# A minibinder for the Runella viral A-type inclusion protein

The surface that the binder covers on the viral A-type inclusion protein from Runella is mostly helical. It is rich in methionines and aromatic side chains, with polar and charged residues among them. The binder, 72 residues long, lays two helices against it.

Target sequence: MKIKLIVVCCVALVSSCGQDKAAVENAEKEVFAIHDEIMPQMSQLMEYKNGLSIEITKLDSLLKIKSNDSLQKRKDEALAISTTLQEADKGMMDWMHDYRGDSLKALGSEEAIKAMSAEKTKINTVREKMREGMDKAKTFLGK

Starting binder: RERREIIRERKELLRAQLAEVEEEIEELEEQQQQQQQQGQDQQQQQQLLQIMQQRQQIAYAIARQLFQLEQQ

Computed backbone of the complex, before any changes:
Amino acid sequence: MKIKLIVVCCVALVSSCGQDKAAVENAEKEVFAIHDEIMPQMSQLMEYKNGLSIEITKLDSLLKIKSNDSLQKRKDEALAISTTLQEADKGMMDWMHDYRGDSLKALGSEEAIKAMSAEKTKINTVREKMREGMDKAKTFLGK
Amino acid sequence: RERREIIRERKELLRAQLAEVEEEIEELEEQQQQQQQQGQDQQQQQQLLQIMQQRQQIAYAIARQLFQLEQQ
Repeated sequence: MKIKLIVVCCVALVSSCGQDKAAVENAEKEVFAIHDEIMPQMSQLMEYKNGLSIEITKLDSLLKIKSNDSLQKRKDEALAISTTLQEADKGMMDWMHDYRGDSLKALGSEEAIKAMSAEKTKINTVREKMREGMDKAKTFLGK
Repeated sequence: RERREIIRERKELLRAQLAEVEEEIEELEEQQQQQQQQGQDQQQQQQLLQIMQQRQQIAYAIARQLFQLEQQ
């Protein structure tokens, strides 16, 4: 009876350690999945930023000829969308620059899972800002 | 272990290269802002946007290599 309880405790400890490592790896895979979804879109993001810059220049030329509230409002919208896209771009580059998977996985399992959840939140914030900016840019530019 | 050390050294080199390109992109963005405030020539704008896109593509390529090494 006592011997069987000791063996069960040892098996449970070994099983718990294996489940904790797998949980950390799965949490990191969820972070990578978000990164892998948005990374191919960065080229299109840059194309939208460039299109907005060209439109802003065009609007500036028209506004020099004659003041127009509608054109000014359109320019303000283009600037706001361009800012959102720039923030997404910087957020993505900063996140990739700062990510230290080896250091995070060296933490205890509970801390590593929490750190991966925080990284997932950071990269998901980048994804949300990118989706917002790219959707608005697409509509604004008539794409 | 030697493979892990090689990977770590490659990551360090790539991070240094990325930092240099990111600094260059920041300088180009400041130049773009100055041109917009002073009035833009279309040719100057197109040239600047082209250079910025080329540098950004290089930055993305470096960042992608770094992230692929983090997956190993």

All structures here come from a model, and every effect on binding is predicted from them rather than measured. Edits always refer to the binder, and each trial applies them to the running best.

## Trial 1: R15D+Y60G+Q71F

On helix 1, R15 lies against the target's like-charged R100. On helix 2, Y60 nestles among target M39, M42 and M93 and hydrogen-bonds to target D89, while Q71 touches target F32.

Given these edits, the model expects greatly diminished binding, and the starting design remains the running best. The variant cannot be placed reliably, so its contacts are unknown. Glycine removes a well-packed ring and tends to destabilize helices, which makes Y60G a plausible cause.

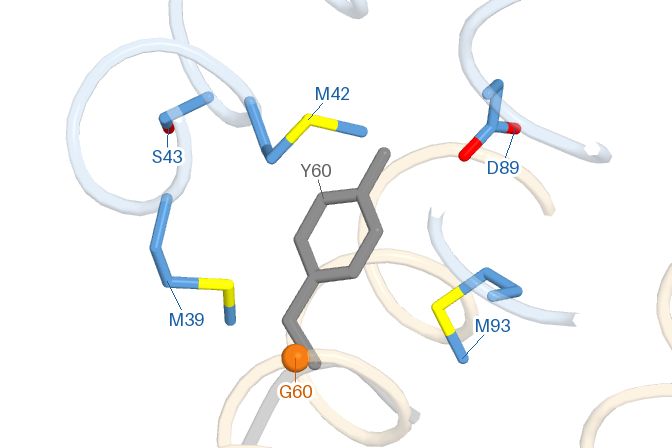
Y60G, laid onto the earlier design's pose near target M39, M42, D89 and M93, with the old side chain gray, the new residue orange and target residues blue. Each close-up shows one of several predicted models, with close polar atoms joined by dashes; the text follows the consensus of the predictions, so the two can differ.

## Trial 2: E22M+L48V+E70L

E22 on helix 1 only grazes target M93 and H97. On helix 2, L48 has no lasting target contact, and E70 rests on target Y99, close to the negative charge of target D102.

The predicted binding verdict is a large improvement, and all three edits are carried forward. M22 packs against target M93 and D94, L70 keeps the Y99 contact, and V48 stays out of the interface. Binder R15 also gains a hydrogen bond to the backbone of target H97. Added nonpolar packing and relief of charge repulsion probably both help, though their shares cannot be separated.

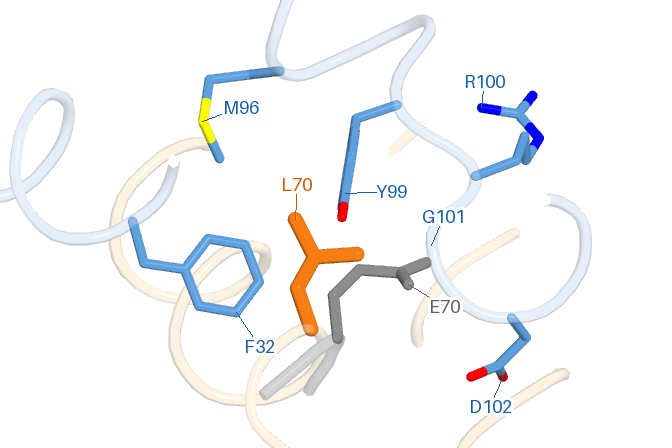
E70L beside target Y99, R100 and D102.

## Trial 3: K11R+Y60K

K11 on helix 1 forms a salt bridge with target D102. Y60 now sits against target M42, M46 and M93, still hydrogen-bonded to D89.

Relative to the running best, this pair greatly weakens the modelled association and is dropped. R11 preserves its salt bridge, while K60 reaches the same methionines and pairs with target D89. The partners hardly change, so they explain little, but a thin, charged chain may suit this methionine patch less well than a ring.

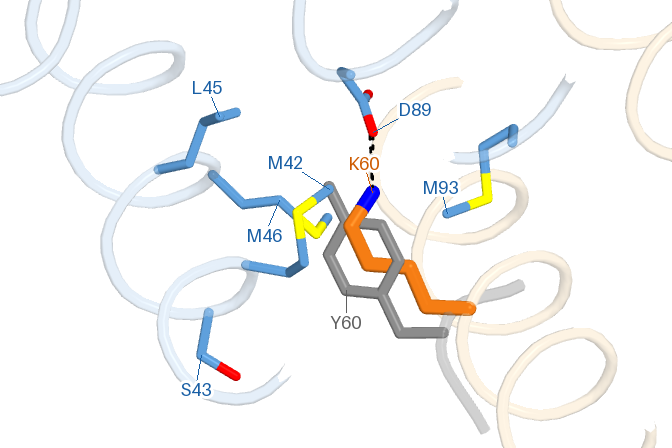
Y60K among target M42, M46, D89 and M93.

## Trial 4: Q32K+L49K+Y60D

Q32 on helix 1 skims target S53, and L49 on helix 2 packs against it. Y60 occupies the methionine patch beside target D89.

Should these edits be adopted, the target is expected to be held far more weakly, so they are set aside. K49 hydrogen-bonds to target S53 and T57, but K32 finds no steady partner and D60 scarcely reaches target M39. Binder E29 also loses its polar links to target K49 and Q86. Aspartate probably leaves the patch unfilled while bringing a like charge toward D89.

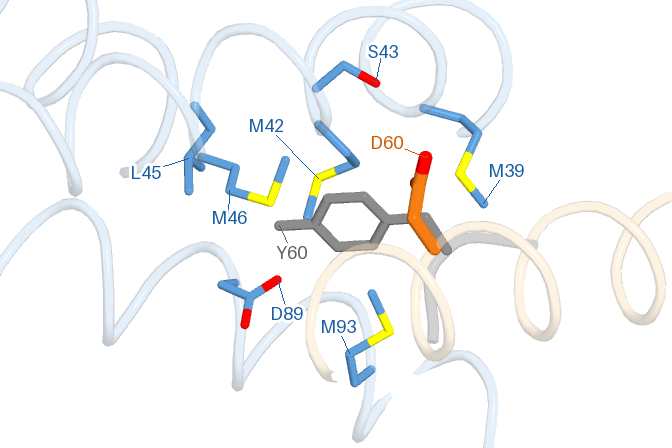
Y60D with target M39, M42, M46, D89 and M93.

## Trial 5: R15L+Q36N

R15 lies along target H97 and R100 and hydrogen-bonds to the target backbone at H97 and Y99. Q36, further along helix 1, brushes target I56 and D60.

Grafting the pair onto the running best loosens its predicted grip considerably, and neither edit is kept. L15 retains only the packing against H97, N36 grazes target K64, and binder Q42 slips off target T57. A leucine side chain cannot donate hydrogen bonds, which may account for part of the loss.

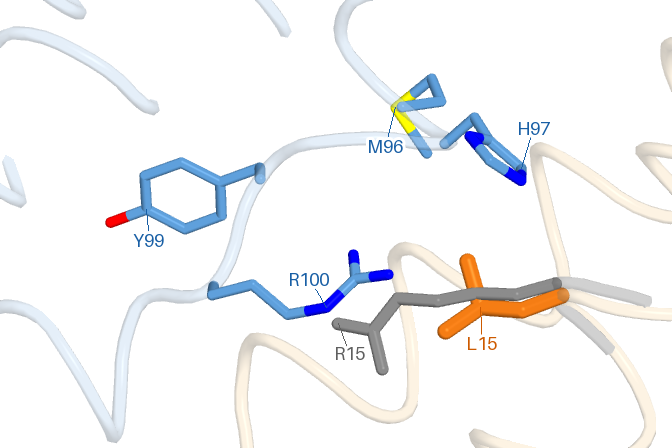
R15L near target H97, Y99 and R100.

## Trial 6: Q17E+E29N+Q56M

On helix 1, Q17 has no steady target partner, while E29 forms a salt bridge with target K49 and a hydrogen bond with target Q86. Q56 on helix 2 rests against target M46.

With these edits the model expects much poorer binding, and the running best stands. E17 remains unengaged, N29 keeps only packing against Q86, and M56 makes slight contact with target M46 and D89. Binder R15 also lets go of target H97. Poorer packing at position 56 may contribute, but this trial isolates no edit.

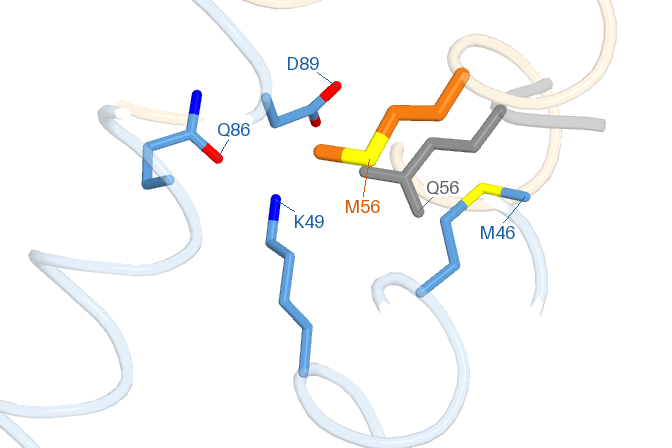
Q56M with target M46, K49, Q86 and D89.

## Trial 7: A19K+L66Q

A19 on helix 1 is just within reach of target H97, and L66 on helix 2 packs against target M96.

The computed verdict is much worse binding, so the pair is discarded. K19 lies against H97 and Q66 hydrogen-bonds to the backbone of M96, while binder Y60 and A63 each lose some packing. A polar amide may be a poor exchange for leucine beside a methionine, even when it finds a hydrogen bond.

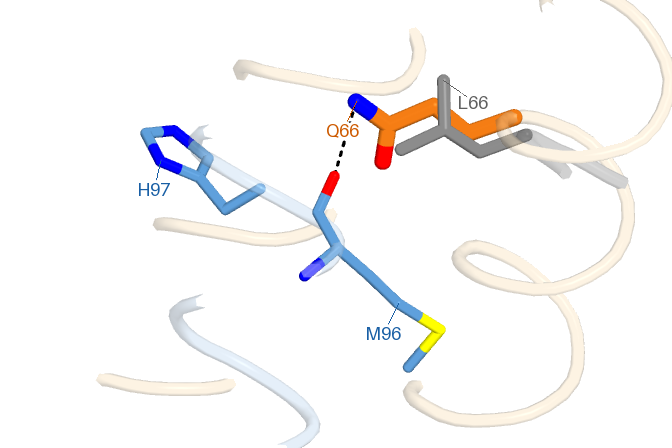
L66Q next to target M96 and H97.

## Trial 8: K11E+Q57W

K11 pairs with target D102, and Q57 on helix 2 touches target M46.

Compared with the running best, the predicted association is far weaker, and the edits are not retained. W57 covers target S43 as well as M46, but E11 places a negative charge beside D102. Turning attraction into repulsion is a likely cost. The bulky tryptophan may also disturb the fit, since contacts shift at binder E29, Y60 and A63.

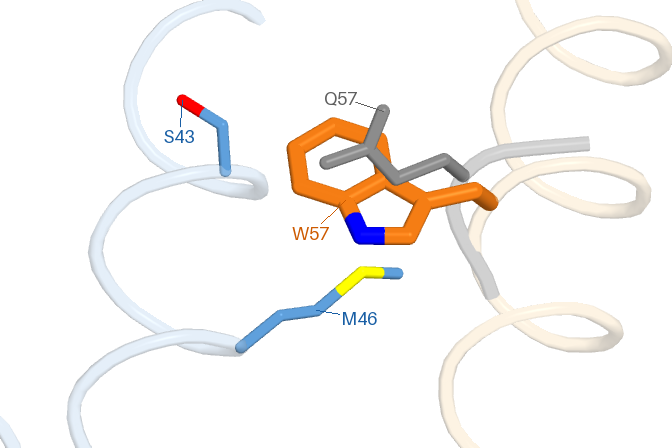
Q57W against target S43 and M46.

## Trial 9: R15M+E29A

R15 hydrogen-bonds to the target backbone at H97 and Y99, and E29 engages target K49 and Q86.

If both edits are adopted, the model has the target held far more weakly, so the running best is unchanged. No trustworthy bound arrangement emerges, leaving no new contacts to inspect. Removing polar links at two well-separated points may leave helix 1 poorly located.

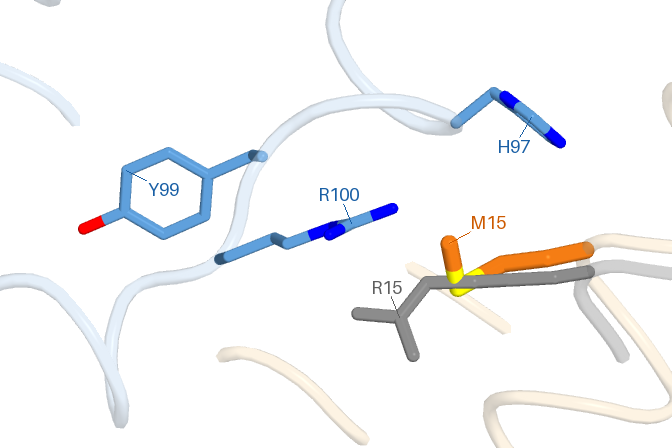
R15M with target H97, Y99 and R100.

## Trial 10: E29N+Q71R

E29 holds its salt bridge to target K49 and hydrogen bond to target Q86. Q71, near the end of helix 2, rests on target F32.

Adding this pair improves the predicted grip, and the variant becomes the running best. R71 stays on F32 and adds a salt bridge to target D36, while N29 simply packs against Q86. Binder I25 now meets target M93, and binder Q56 hydrogen-bonds to the backbone of target M42. Arginine seems well suited to an aromatic ring with an acid beside it, though its effect is not isolated. The salt bridge to K49 is dispensable in this combination.

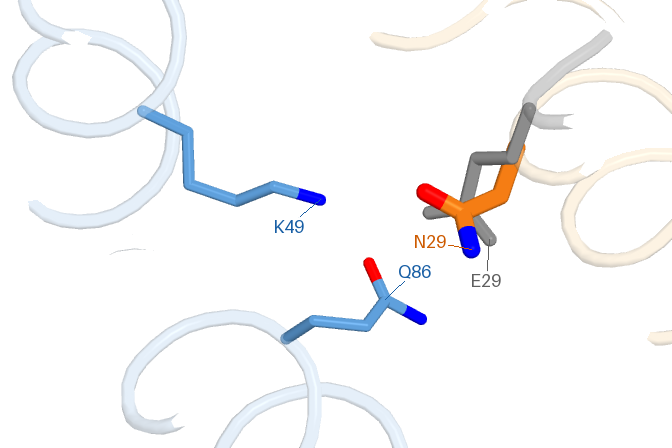
E29N beside target K49 and Q86.

## Trial 11: E27R+Q45R+A59M

E27 on helix 1 makes no steady target contact. On helix 2, Q45 hydrogen-bonds to target T57 and A59 lightly touches target M93.

Given these edits, the model expects essentially unaltered binding, and they are not carried forward. R45 lies against T57 and forms a salt bridge with target D60, M59 packs against M93, and R27 stays free. Binder M22, I25 and N29 each lose some packing, which may offset the gains.

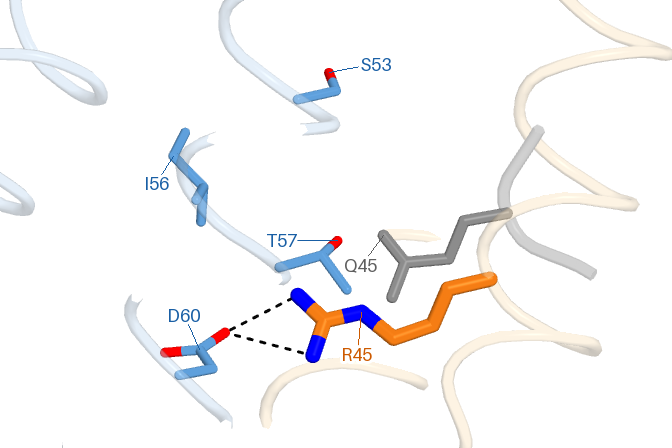
Q45R near target I56, T57 and D60.

## Trial 12: E26L+L49I+R71A

E26 on helix 1 grazes target K90, L49 sits against target N50 and S53, and R71 engages target F32 and D36.

The verdict on predicted binding is a steep decline, and the edits are rejected. L26 has no steady partner, I49 keeps only N50, and A71 hardly reaches F32. Losing both packing and charge pairing at position 71 is a likely cause, possibly compounded by isoleucine's poorer fit at 49.

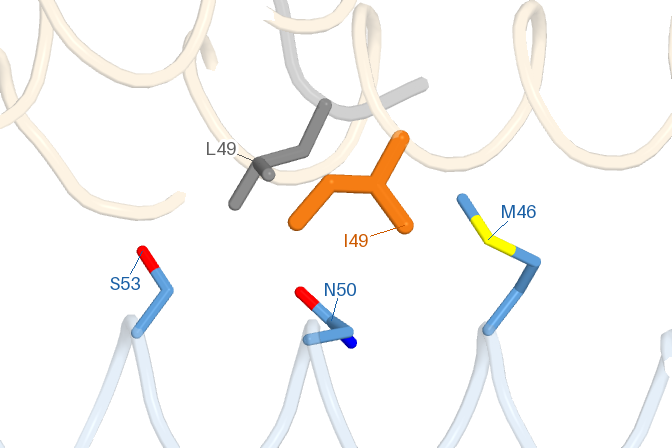
L49I with target M46, N50 and S53.

## Trial 13: Q17E+Q45R+L49A

Q17 lies outside the interface, Q45 hydrogen-bonds to target T57, and L49 covers target N50 and S53.

Relative to the running best, these edits weaken the computed association and are left behind. E17 remains free, and R45 keeps the T57 hydrogen bond while pairing with target D60. A49 only skims N50, and binder Q32 loses its hydrogen bond to S53. Since Q45R is tolerated in trial 11, suspicion falls mainly on the shortened side chain at 49.

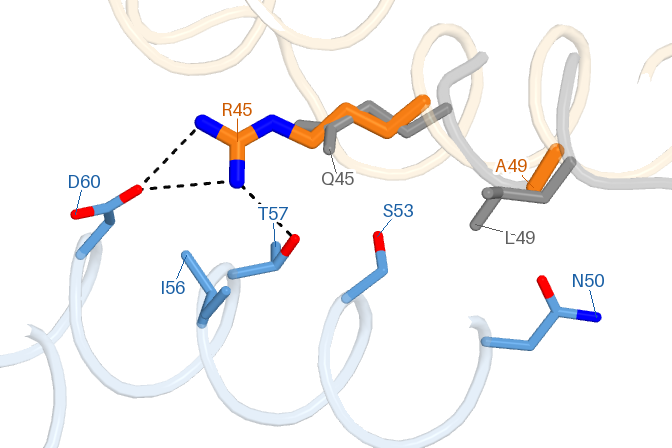
Q45R+L49A along target N50, S53, T57 and D60.

## Trial 14: Q42T+Q45L+R71W

Q42 and Q45 on helix 2 both meet target T57, the former by packing and the latter by a hydrogen bond. R71 spans target F32 and D36.

Should this set be adopted, the target is predicted to be held more weakly, so it is passed over. T42 and L45 make only glancing contacts. W71 packs against target K29 and F32 but cannot form the salt bridge to D36. The added nonpolar surface apparently fails to repay the lost polar interactions.

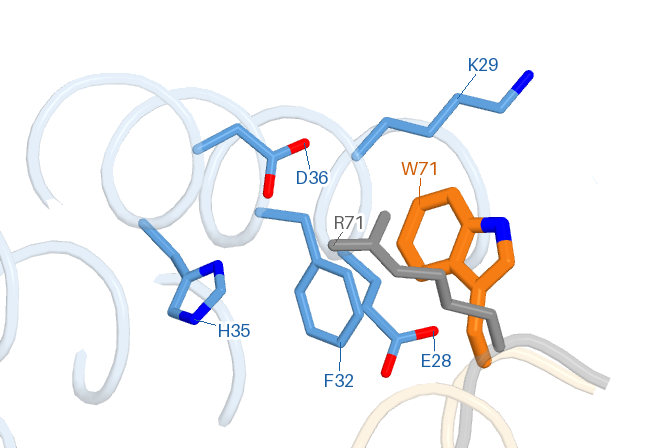
R71W near target K29, F32 and D36.

## Trial 15: M22H+Q46L+R71M

M22 lies across target M93, D94 and H97. Q46 on helix 2 brushes target I54, and R71 rests on target F32 while pairing with D36.

Grafted onto the running best, these edits greatly loosen its modelled grip and are not kept. H22 touches M93 and H97 and hydrogen-bonds to D94, L46 packs against I54, and M71 meets target K29 and F32. The missing salt bridge at 71 is again a likely cost, and burying a more polar side chain at 22 may add to it.

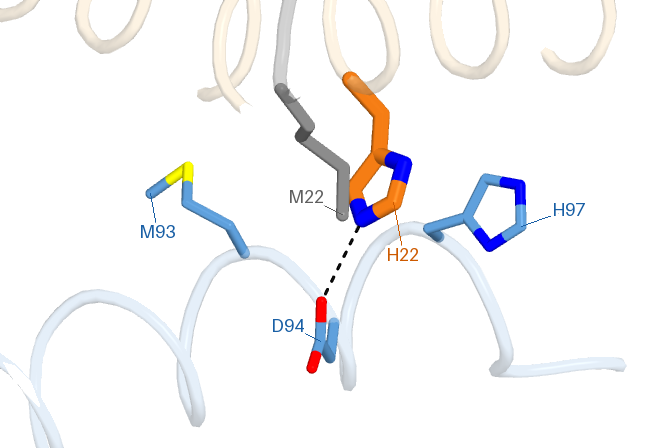
M22H against target M93, D94 and H97.

## Trial 16: Q45N+F67H

Q45 hydrogen-bonds to target T57. F67 on helix 2 sits in a largely aromatic cluster of target F32, H35, W95, M96 and Y99.

For this pair the model expects sharply diminished binding, and the running best stays. N45 preserves its hydrogen bond. H67 hydrogen-bonds to target H35 and D36 but loses F32, W95 and Y99, suggesting that nonpolar packing matters more here than new polar bonds.

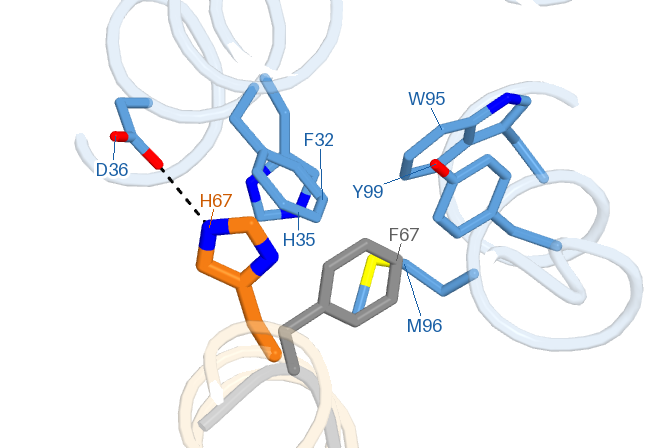
F67H among target F32, H35, D36, W95, M96 and Y99.

## The overall best and what the target wants

The overall best is the design from trial 10, carrying E22M+E29N+L48V+E70L+Q71R. It is predicted to bind far better than the start.

Final binder: RERREIIRERKELLRAQLAEVMEEIEELNEQQQQQQQQGQDQQQQQQVLQIMQQRQQIAYAIARQLFQLLRQ

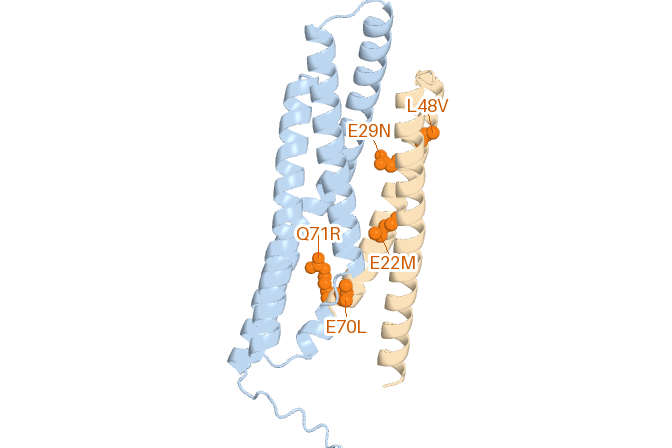
The whole final complex, with the target pale blue, the binder pale orange and side chains that differ from the start as orange spheres.

The predictions favor two aromatic anchors on binder helix 2: Y60, which fills the target's methionine patch and hydrogen-bonds to D89, and F67, which fits its aromatic cluster. Around them they favor nonpolar side chains, with methionine at binder position 22 and leucine at 49, 66 and 70. Because edits are always tested together, these preferences are inferences.

The favored polar contacts pair binder K11 with target D102 and binder R71 with target D36, while binder R15 hydrogen-bonds to the target backbone at Y99. Position 29 can do without its charge, and position 45 appears to tolerate arginine.

The predictions disfavor acids near target D102, tiny or charged replacements for Y60, histidine at 67, and uncharged replacements for R71. Trading established nonpolar packing for a new hydrogen bond repeatedly accompanies weaker predicted binding.